Researcher: Let's start with the surface the binder covers. It is a greasy strip along the target's helices, edged by acidic residues, plus the loop at the target's N-terminus. What are the two chains?

Modeller: The target is the C-terminal domain of an HTH-type transcriptional regulator, Rgg, from Ligilactobacillus. The binder is a 79-residue minibinder.

Researcher: Here are the sequences I have.
Target: MAKFEKIDTWTKFDLFLLNNILYFFDLDIAISIAQMALQAIEANYPHLLRLKSALIENCSFLLITNNDFSPSKSLDKKEIPLYKNLFQFDSLNTAYAFLALCEKNFATAEKYRDILQQMGAHVSANDVAKEINRIRSLEN
Starting binder: MSREELEALLEELEEVLGRLESKEEAEEFLSNPEKRQQLNEIARRFVEAAKSPEGRAILLEAARIIMAFLERIEELLSS

Computed backbone of the complex, before any changes:
């Protein structure tokens, strides 16, 4: 049995580890872990912008996949200035697409999907395309 | 949760993950819905425990165990 010790907060390496195992779990559990990790980074490491960006991106994607549109929209709005500052244009256009989807603006989401395709960001474009189709079918 | 309950939760995790020794066992694990359900139930208990500093340590230890397990699966699937 591994000996454990009291931890008041997770280290940055702990947060990296937690971020890597998110997709092992069911969606509701992954969201819970991602939100806890995001709260920890905001409280203790707000200056580690790339780690924060990765956590927010994963948390936003988990939330929209779970149809938690209001919290996903809130994170999308928060992450857009961060992506601009970091020049993460694939993530930026993905965030614009998901923000539009949280508002059921399919035309705008399709515009950003097409931008991602033209940029060569094919994985991101496919993720956006899948969510467009899925969310559109929920409306029907 | 008491310390004893937290340690028991780690033991439950290790028991459900088991020790994989072949590609076939890794493939069986990945396709086993009962194992997935057991792991997610254990994970919910870890998330609840993480509300305390002791539980945060236990969730982190669980994450280390899971990461090592996933590395083992990747190793077996590549063999």
């Amino acid at each position: 049995m591994a000996k454990f010790e009291k931890i008041d907060t997770w280290t940055k390496f702990d947060l990296f580890l937690l971020n890597n195992i998110l997709y092992f779990f069911d969606l509701d559990i992954a969201i819970s872990i991602a939100q806890m990790a995001l709260q920890a980074i905001e409280a203790n490491y707000p200056h580690l912008l790339r780690l924060k960006s990765a956590l927010i991106e994963n948390c936003s994607f988990l939330l929209i996949t779970n149809n938690d549109f209001s919290p996903s929209k809130s994170l999308d709005k928060k992450e857009i200035p961060l992506y601009k500052n970091l020049f993460q244009f694939d993530s930026l256009n993905t965030a614009y697409a998901f923000l539009a989807l949280c508002e059921k603006n399919f035309a705008t989401a399709e515009k950003y999907r097409d931008i991602l395709q033209q940029m060569g960001a094919h994985v991101s474009a496919n993720d956006v395309a899948k969510e467009i189709n899925r969310i559109r079918s929920l409306e029907n | 949760m008491s310390r004893e309950e937290l340690e028991a939760l780690l033991e439950e995790l290790e028991e459900v993950l088991g020790r994989l020794e072949s590609k076939e066992e890794a493939e069986e694990f990945l396709s086993n819905p009962e194992k997935r359900q057991q792991l997610n139930e254990i994970a919910r208990r870890f998330v609840e425990a993480a509300k305390s500093p002791e539980g945060r340590a236990i969730l982190l230890e669980a994450a280390r165990i899971i990461m090592a397990f996933l590395e083992r699966i990747e190793e077996l699937l590549s063999s």
Is anything here measured?

Modeller: No. Structures and binding effects alike come from a structure prediction model, and no binding data exist. In the starting model, binder helices 3 and 4 do most of the work. They cover the target's Leu17, Ile21, Phe24, Ile29 and Ile33, and helix 4 also meets the loop around Ile7 and Trp10.

Researcher: The first variant pairs valine 47 to methionine with arginine 56 to asparagine. Val47 touches the target's Ile33. Arg56 lies against Trp10, its side chain hydrogen-bonds to the backbone of Ile7 and Asp8, and its own backbone bonds to Trp10. Is this predicted to be an improvement on the starting design?

Modeller: No, a step backward, by prediction. Neither new side chain is placed with any confidence. Asparagine is shorter than arginine and uncharged, which may cost the loop contacts, but the pair can't be separated.

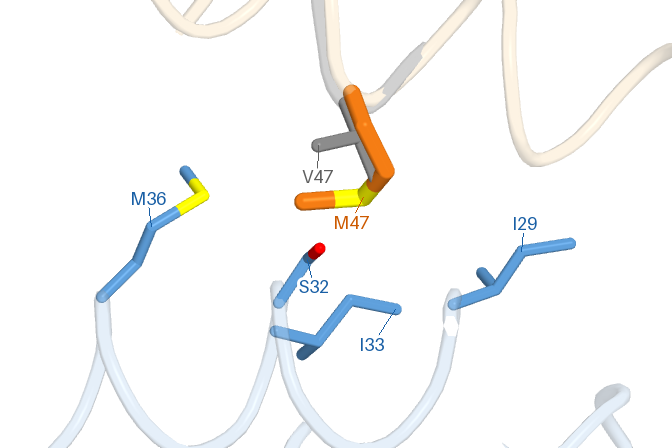
Close-up of valine 47 to methionine, old side chain gray and new one orange, with the target's Ile29, Ser32, Ile33 and Met36 in blue. The close-ups each come from a single predicted structure, whose polar contacts are dashed; the text goes by what most predictions agree on, which may be fewer bonds.

Researcher: Next, arginine 36 to methionine alone. Arg36 makes a salt bridge with the target's Asp26 and a side-chain hydrogen bond to the backbone of Phe24. What happens to binding?

Modeller: It probably deteriorates. Met36 finds no lasting contact on the target, and the binder's Glu54 and Arg56 each lose one as well. The likely reason is charge: methionine can't pair with an aspartate.

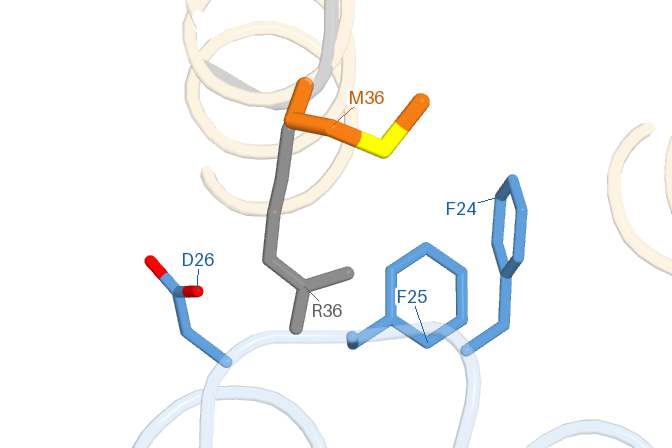
Close-up of arginine 36 to methionine, with the target's Phe24, Phe25 and Asp26.

Researcher: Now three changes together: asparagine 40 to glutamate, alanine 57 to glutamate and glutamate 61 to alanine. Asn40 touches the target's Phe25, Asp26 and Ile29 and hydrogen-bonds to Asp26. Ala57 sits on Phe4 and Ile7, while Glu61 has no steady partner. Is that something I'd regret ordering?

Modeller: Probably; binding is predicted to get much worse. None of the three new residues is placed reliably. Glutamate 40 would bring negative charge towards Asp26, a plausible source of repulsion, though the other changes may contribute.

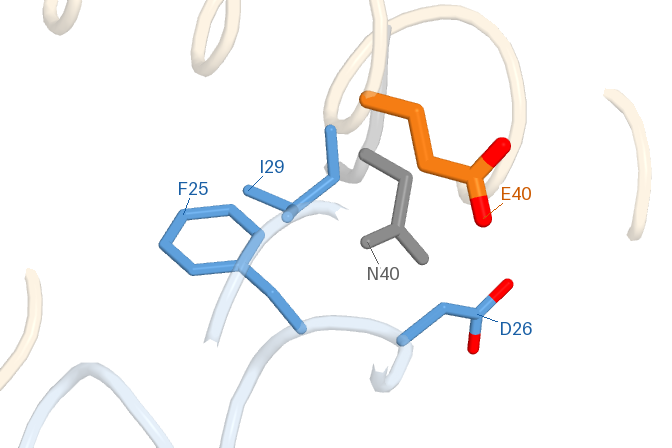
Close-up of asparagine 40 to glutamate, with the target's Phe25, Asp26 and Ile29.

Researcher: The next variant combines glutamate 7 to isoleucine with arginine 56 to asparagine, still on the starting design. Glu7 touches the target's Phe4, and Arg56 has the loop contacts we covered. In what direction would this move binding?

Modeller: Downward, by prediction. The binder settles in a different pose, where neither Ile7 nor Asn56 keeps a steady contact. With the whole pose changed, the contacts don't show which change matters.

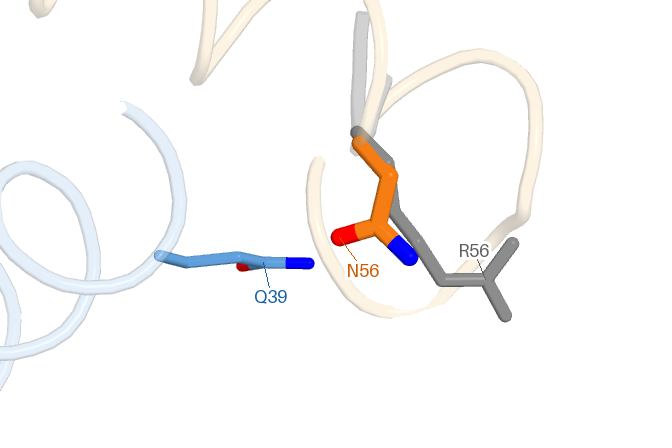
Close-up of arginine 56 to asparagine, the earlier binder laid onto the new pose, with the target's Gln39.

Researcher: Leucine 39 to valine, on its own. Leu39 rests on the target's Phe24. Is this variant predicted to beat the starting design?

Modeller: Yes, an improvement, by prediction, so it becomes the running best. Val39 still rests on Phe24, and Arg56 loses its hydrogen bond to the backbone of Asp8. Nothing in the contacts explains the gain.

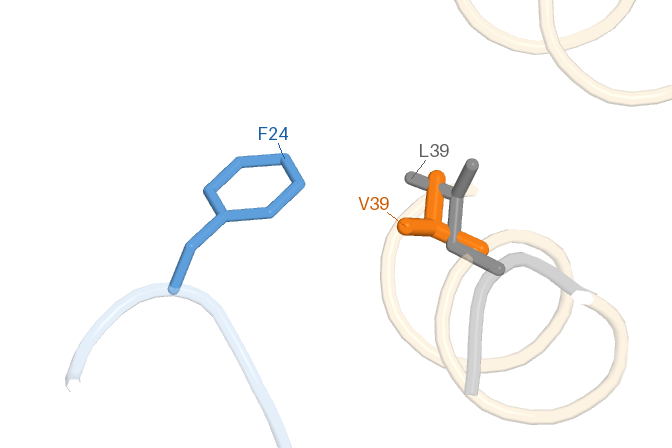
Close-up of leucine 39 to valine, with the target's Phe24.

Researcher: On that design, take arginine 3 to alanine, alanine 50 to isoleucine and isoleucine 66 to threonine. Arg3 grazes the target's Lys3 and Phe4, Ala50 touches Met36, and Ile66 covers Phe24 and Phe25. What happens to binding?

Modeller: It probably deteriorates, and by a lot. Ala3 touches nothing steadily. Ile50 keeps Met36 and adds Trp10, while Thr66 keeps Phe24 but loses Phe25. Threonine's polarity may suit that greasy spot poorly, but three changes came together.

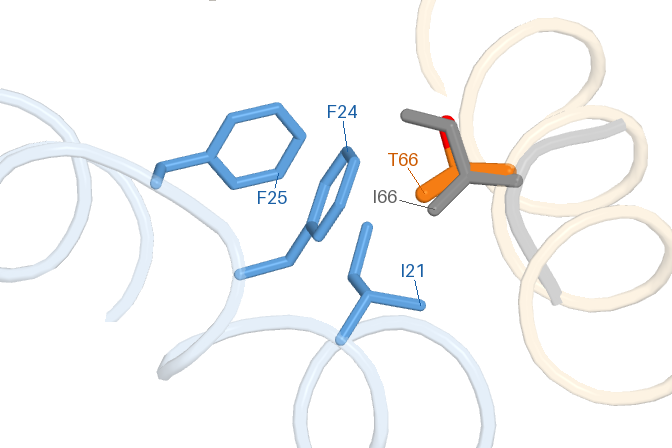
Close-up of isoleucine 66 to threonine, with the target's Ile21, Phe24 and Phe25.

Researcher: Leucine 60 to methionine plus methionine 67 to tyrosine. Leu60 touches the target's Ile7, Trp10, Asp14 and Leu18; Met67 touches Leu17 and Ile21. Would I regret ordering it?

Modeller: No, it is predicted to improve binding, and it becomes the running best. Met60 gives up Ile7 and gains Leu17, while Tyr67 keeps both its neighbours. The binder's Phe29 and Arg36 now reach Phe24, though several hydrogen bonds elsewhere are lost. Both new side chains are large and can lie on a greasy surface, which may help; the pair shares the credit.

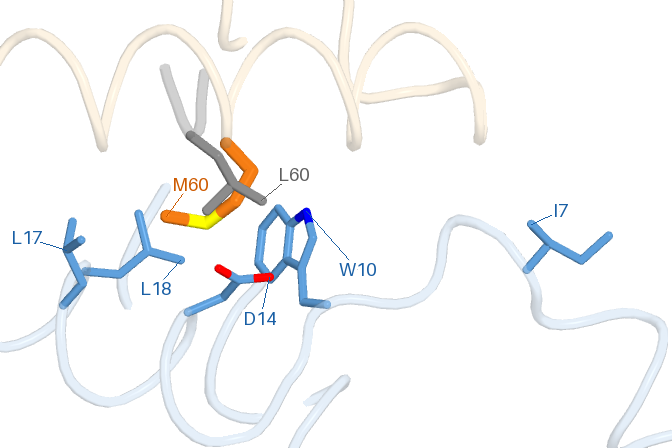
Close-up of leucine 60 to methionine, with the target's Ile7, Trp10, Asp14, Leu17 and Leu18.

Researcher: Now arginine 36 to isoleucine with valine 47 to alanine. Arg36 currently lies on the target's Phe24 and hydrogen-bonds to the backbone of Tyr23 and Phe24. Val47 touches Ile33 and Met36. In what direction does binding move?

Modeller: Sharply downward, by prediction. Ile36 has no steady contact, and Ala47 only grazes Ser32, Ile33 and Met36. The binder's Arg44 also loses its salt bridge with Asp26. Isoleucine can't replace arginine's hydrogen bonds, and alanine is smaller than valine; either could be to blame.

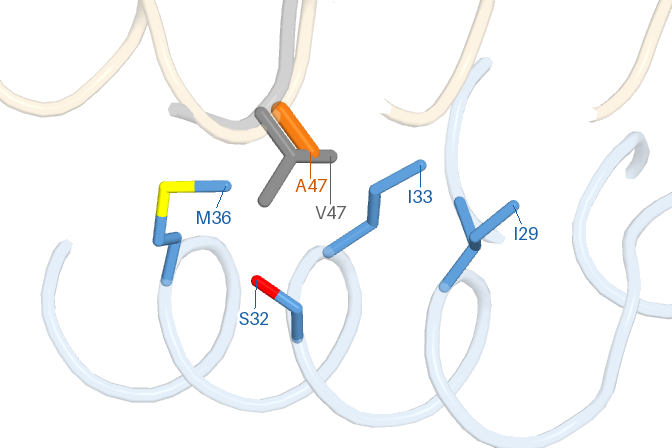
Close-up of valine 47 to alanine, with the target's Ile29, Ser32, Ile33 and Met36.

Researcher: Three at once: arginine 36 to serine, arginine 56 to tyrosine and methionine 60 to tryptophan. Arg36 has the Tyr23 and Phe24 contacts just described. Arg56 lies on the target's Trp10 and bonds to it through its backbone, and Met60 spans Trp10, Asp14, Leu17 and Leu18. Is this predicted to improve on the running best?

Modeller: No, a large step backward, by prediction. The pose shifts: Ser36 has no steady contact, Tyr56 ends up on Ala40, and Trp60 keeps only Leu18. Tryptophan may be too bulky here, but the three changes can't be told apart.

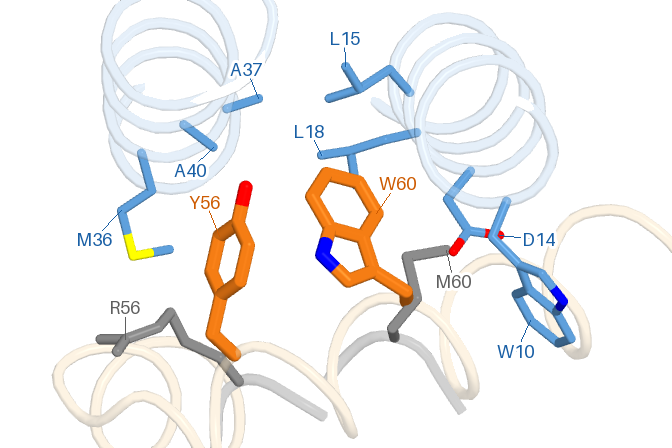
Close-up of methionine 60 to tryptophan and arginine 56 to tyrosine, with the target's Trp10, Asp14, Leu15, Leu18, Met36, Ala37 and Ala40.

Researcher: Tyrosine 67 to glutamate, alone. Tyr67 lies on the target's Leu17 and Ile21. What happens to binding?

Modeller: It probably stays level, so the running best is kept. Glu67 still touches Leu17 and Ile21, and only small contacts shift elsewhere. This position seems to tolerate a charged residue, perhaps because those neighbours are kept.

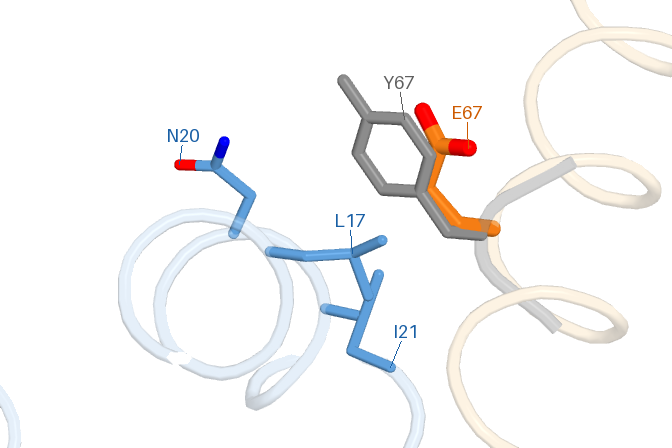
Close-up of tyrosine 67 to glutamate, with the target's Leu17, Asn20 and Ile21.

Researcher: Isoleucine 66 to valine. Ile66 touches the target's Phe25 in this model. A regrettable order?

Modeller: Not really; binding is predicted to be about unchanged, and the running best stays. Val66 keeps Phe25 and adds Ile21, while Arg36 loses its bond to the backbone of Tyr23. Valine is smaller but just as greasy, which may be why little changes.

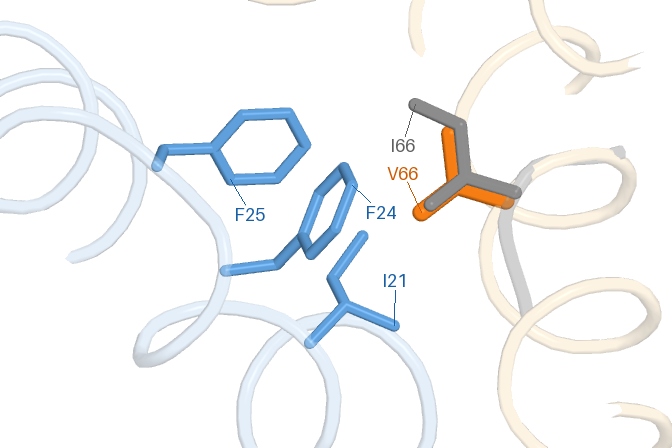
Close-up of isoleucine 66 to valine, with the target's Ile21, Phe24 and Phe25.

Researcher: Valine 47 to alanine comes back, this time alone. Val47 still touches the target's Ile33 and Met36. Which way does binding go?

Modeller: Far downward, by prediction. Ala47 only grazes Ser32, Ile33 and Met36. With no other change present, the loss belongs to this position, and alanine's smaller greasy surface is the likely reason.

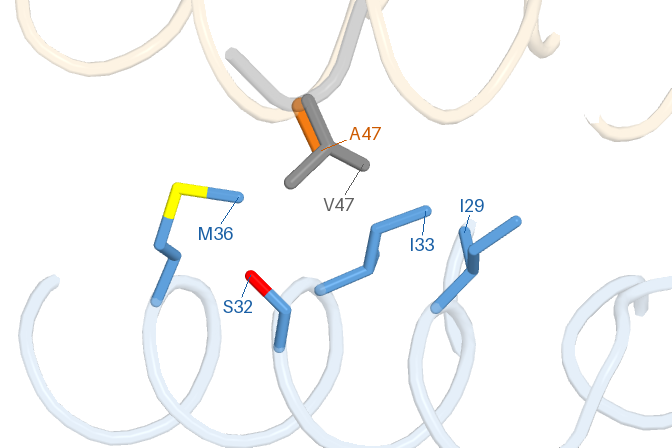
Close-up of valine 47 to alanine as a single change, with the target's Ile29, Ser32, Ile33 and Met36.

Researcher: Arginine 44 to glutamine with alanine 57 to glycine. Arg44 makes salt bridges with the target's Asp26 and Asp28 and touches Ile29; Ala57 grazes Trp10. Is it predicted to be an improvement?

Modeller: No, a step backward, by prediction. Gln44 keeps Ile29 but has no charge to pair with the aspartates, a likely cost. Gly57 grazes Phe4, Glu5 and Ile7, and its share of the loss is unknown.

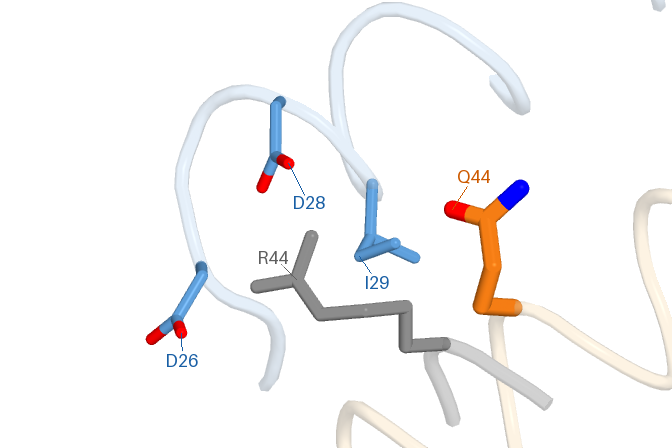
Close-up of arginine 44 to glutamine, with the target's Asp26, Asp28 and Ile29.

Researcher: Glutamate 54 to leucine, arginine 56 to lysine and leucine 70 to glutamine. Glu54 has no steady partner, Arg56 lies on the target's Trp10 and bonds to it through its backbone, and Leu70 covers Ile21, Tyr23 and Phe24. What happens to binding?

Modeller: It probably improves, and this becomes the running best. Leu54 now covers Phe4 and Lys6. Lys56 keeps both Trp10 contacts and adds Ile7. Gln70 stays on Phe24, and its side chain hydrogen-bonds to the backbone of Asn20. Against that, Arg36 loses its contacts and Arg44 its salt bridge with Asp26. Leucine's new greasy contact may help, but the three changes share the credit.

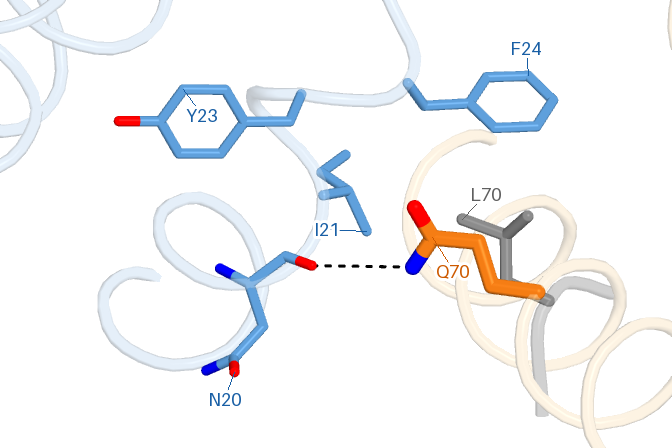
Close-up of leucine 70 to glutamine, with the target's Asn20, Ile21, Tyr23 and Phe24.

Researcher: Isoleucine 66 to valine again, on this new background. Ile66 now touches the target's Ile21, Phe24 and Phe25. Would I regret it?

Modeller: Not really; predicted binding is about the same, and the running best stays. Val66 keeps all three neighbours, and only Met60's contact with Ile7 drops out. The two side chains are again similar enough to be interchangeable.

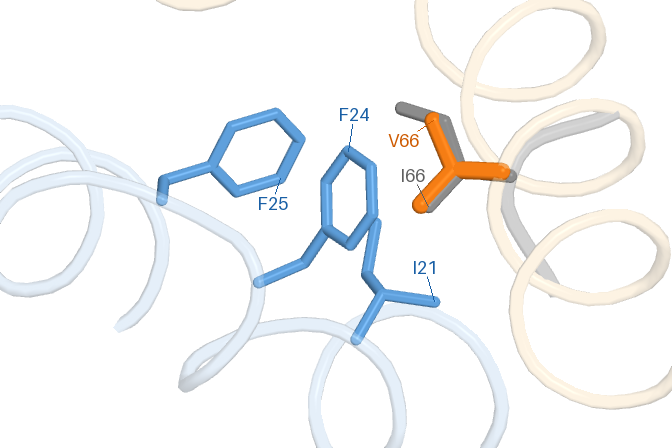
Close-up of isoleucine 66 to valine on the newer background, with the target's Ile21, Phe24 and Phe25.

Researcher: Alanine 63 to serine with arginine 64 to glutamate. Both old residues touch the target's Leu17. In what direction would this move binding?

Modeller: Downward, by prediction. Both new residues still touch Leu17, but Leu54, Ala57 and Met60 each lose a loop contact. Serine's polarity against a leucine may be part of it; the pair leaves that open.

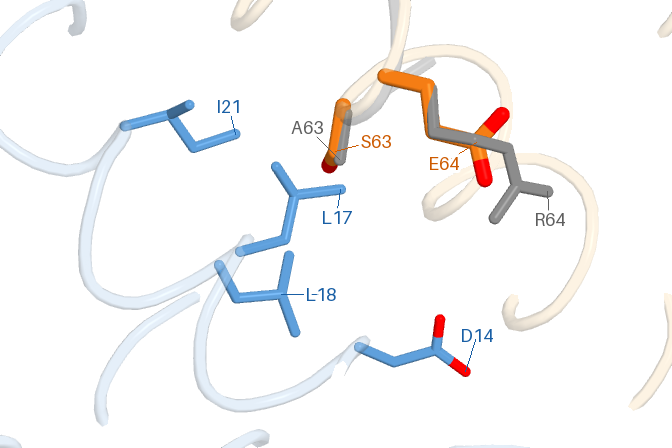
Close-up of alanine 63 to serine and arginine 64 to glutamate, with the target's Asp14, Leu17, Leu18 and Ile21.

Researcher: Glutamine 70 to phenylalanine. Gln70 touches the target's Phe24 and hydrogen-bonds to the backbone of Asn20. Is it predicted to beat the running best?

Modeller: No, a step backward, by prediction. Phe70 stays on Phe24, but its side chain can't make the hydrogen bond to Asn20, which probably matters. The binder's Arg3, Glu7 and Leu17 also lose contacts.

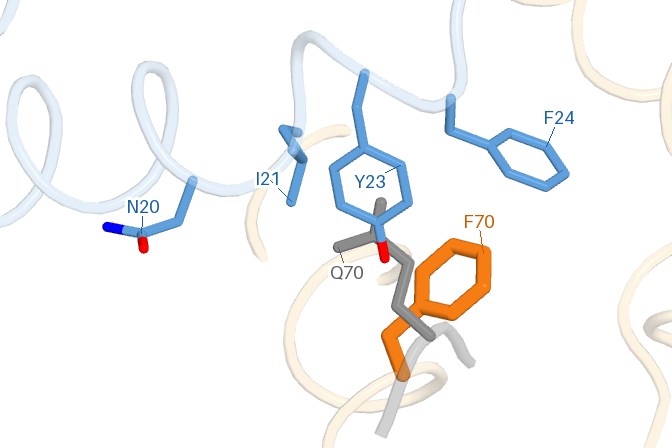
Close-up of glutamine 70 to phenylalanine, with the target's Asn20, Ile21, Tyr23 and Phe24.

Researcher: So which design stands at the end?

Modeller: The one with leucine 54, lysine 56 and glutamine 70, which also carries valine 39, methionine 60 and tyrosine 67. It is predicted to bind far better than the start.
Final binder: MSREELEALLEELEEVLGRLESKEEAEEFLSNPEKRQQVNEIARRFVEAAKSPLGKAILMEAARIIYAFQERIEELLSS

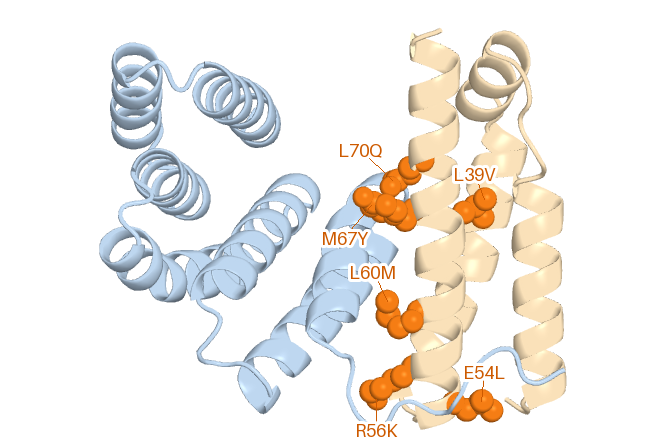
The whole final complex, target pale blue and binder pale orange, with the side chains that differ from the start as orange spheres.

Researcher: What does this target want from a binder?

Modeller: The predictions favor a greasy core with charge and hydrogen bonds at its edges. Position 47 gives the clearest lesson: keep valine against Ile33 and Met36, because alanine alone costs a lot. Position 39 favors valine over leucine beside Phe24. Position 66 accepts isoleucine or valine; threonine appeared only in a losing trio. Position 67 takes tyrosine or glutamate equally well.

Researcher: And the polar positions?

Modeller: At 70, glutamine is favored over phenylalanine, keeping Phe24 covered and bonding to Asn20. Arginine 36 is worth keeping, since methionine alone did worse at the start, though in the final model it has no steady contact. Near Asp26 and Asp28, arginine 44 and asparagine 40 look suitable, and added negative charge looks risky; the evidence there comes from combined changes.

Researcher: And along the loop?

Modeller: Leucine 54, lysine 56 and methionine 60 are reasonable choices for Phe4, Ile7 and Trp10, but each arrived with partners, so their separate worth is unproven. Asparagine or tyrosine at 56, and tryptophan at 60, appeared only in losing combinations, so the predictions give no reason to choose them.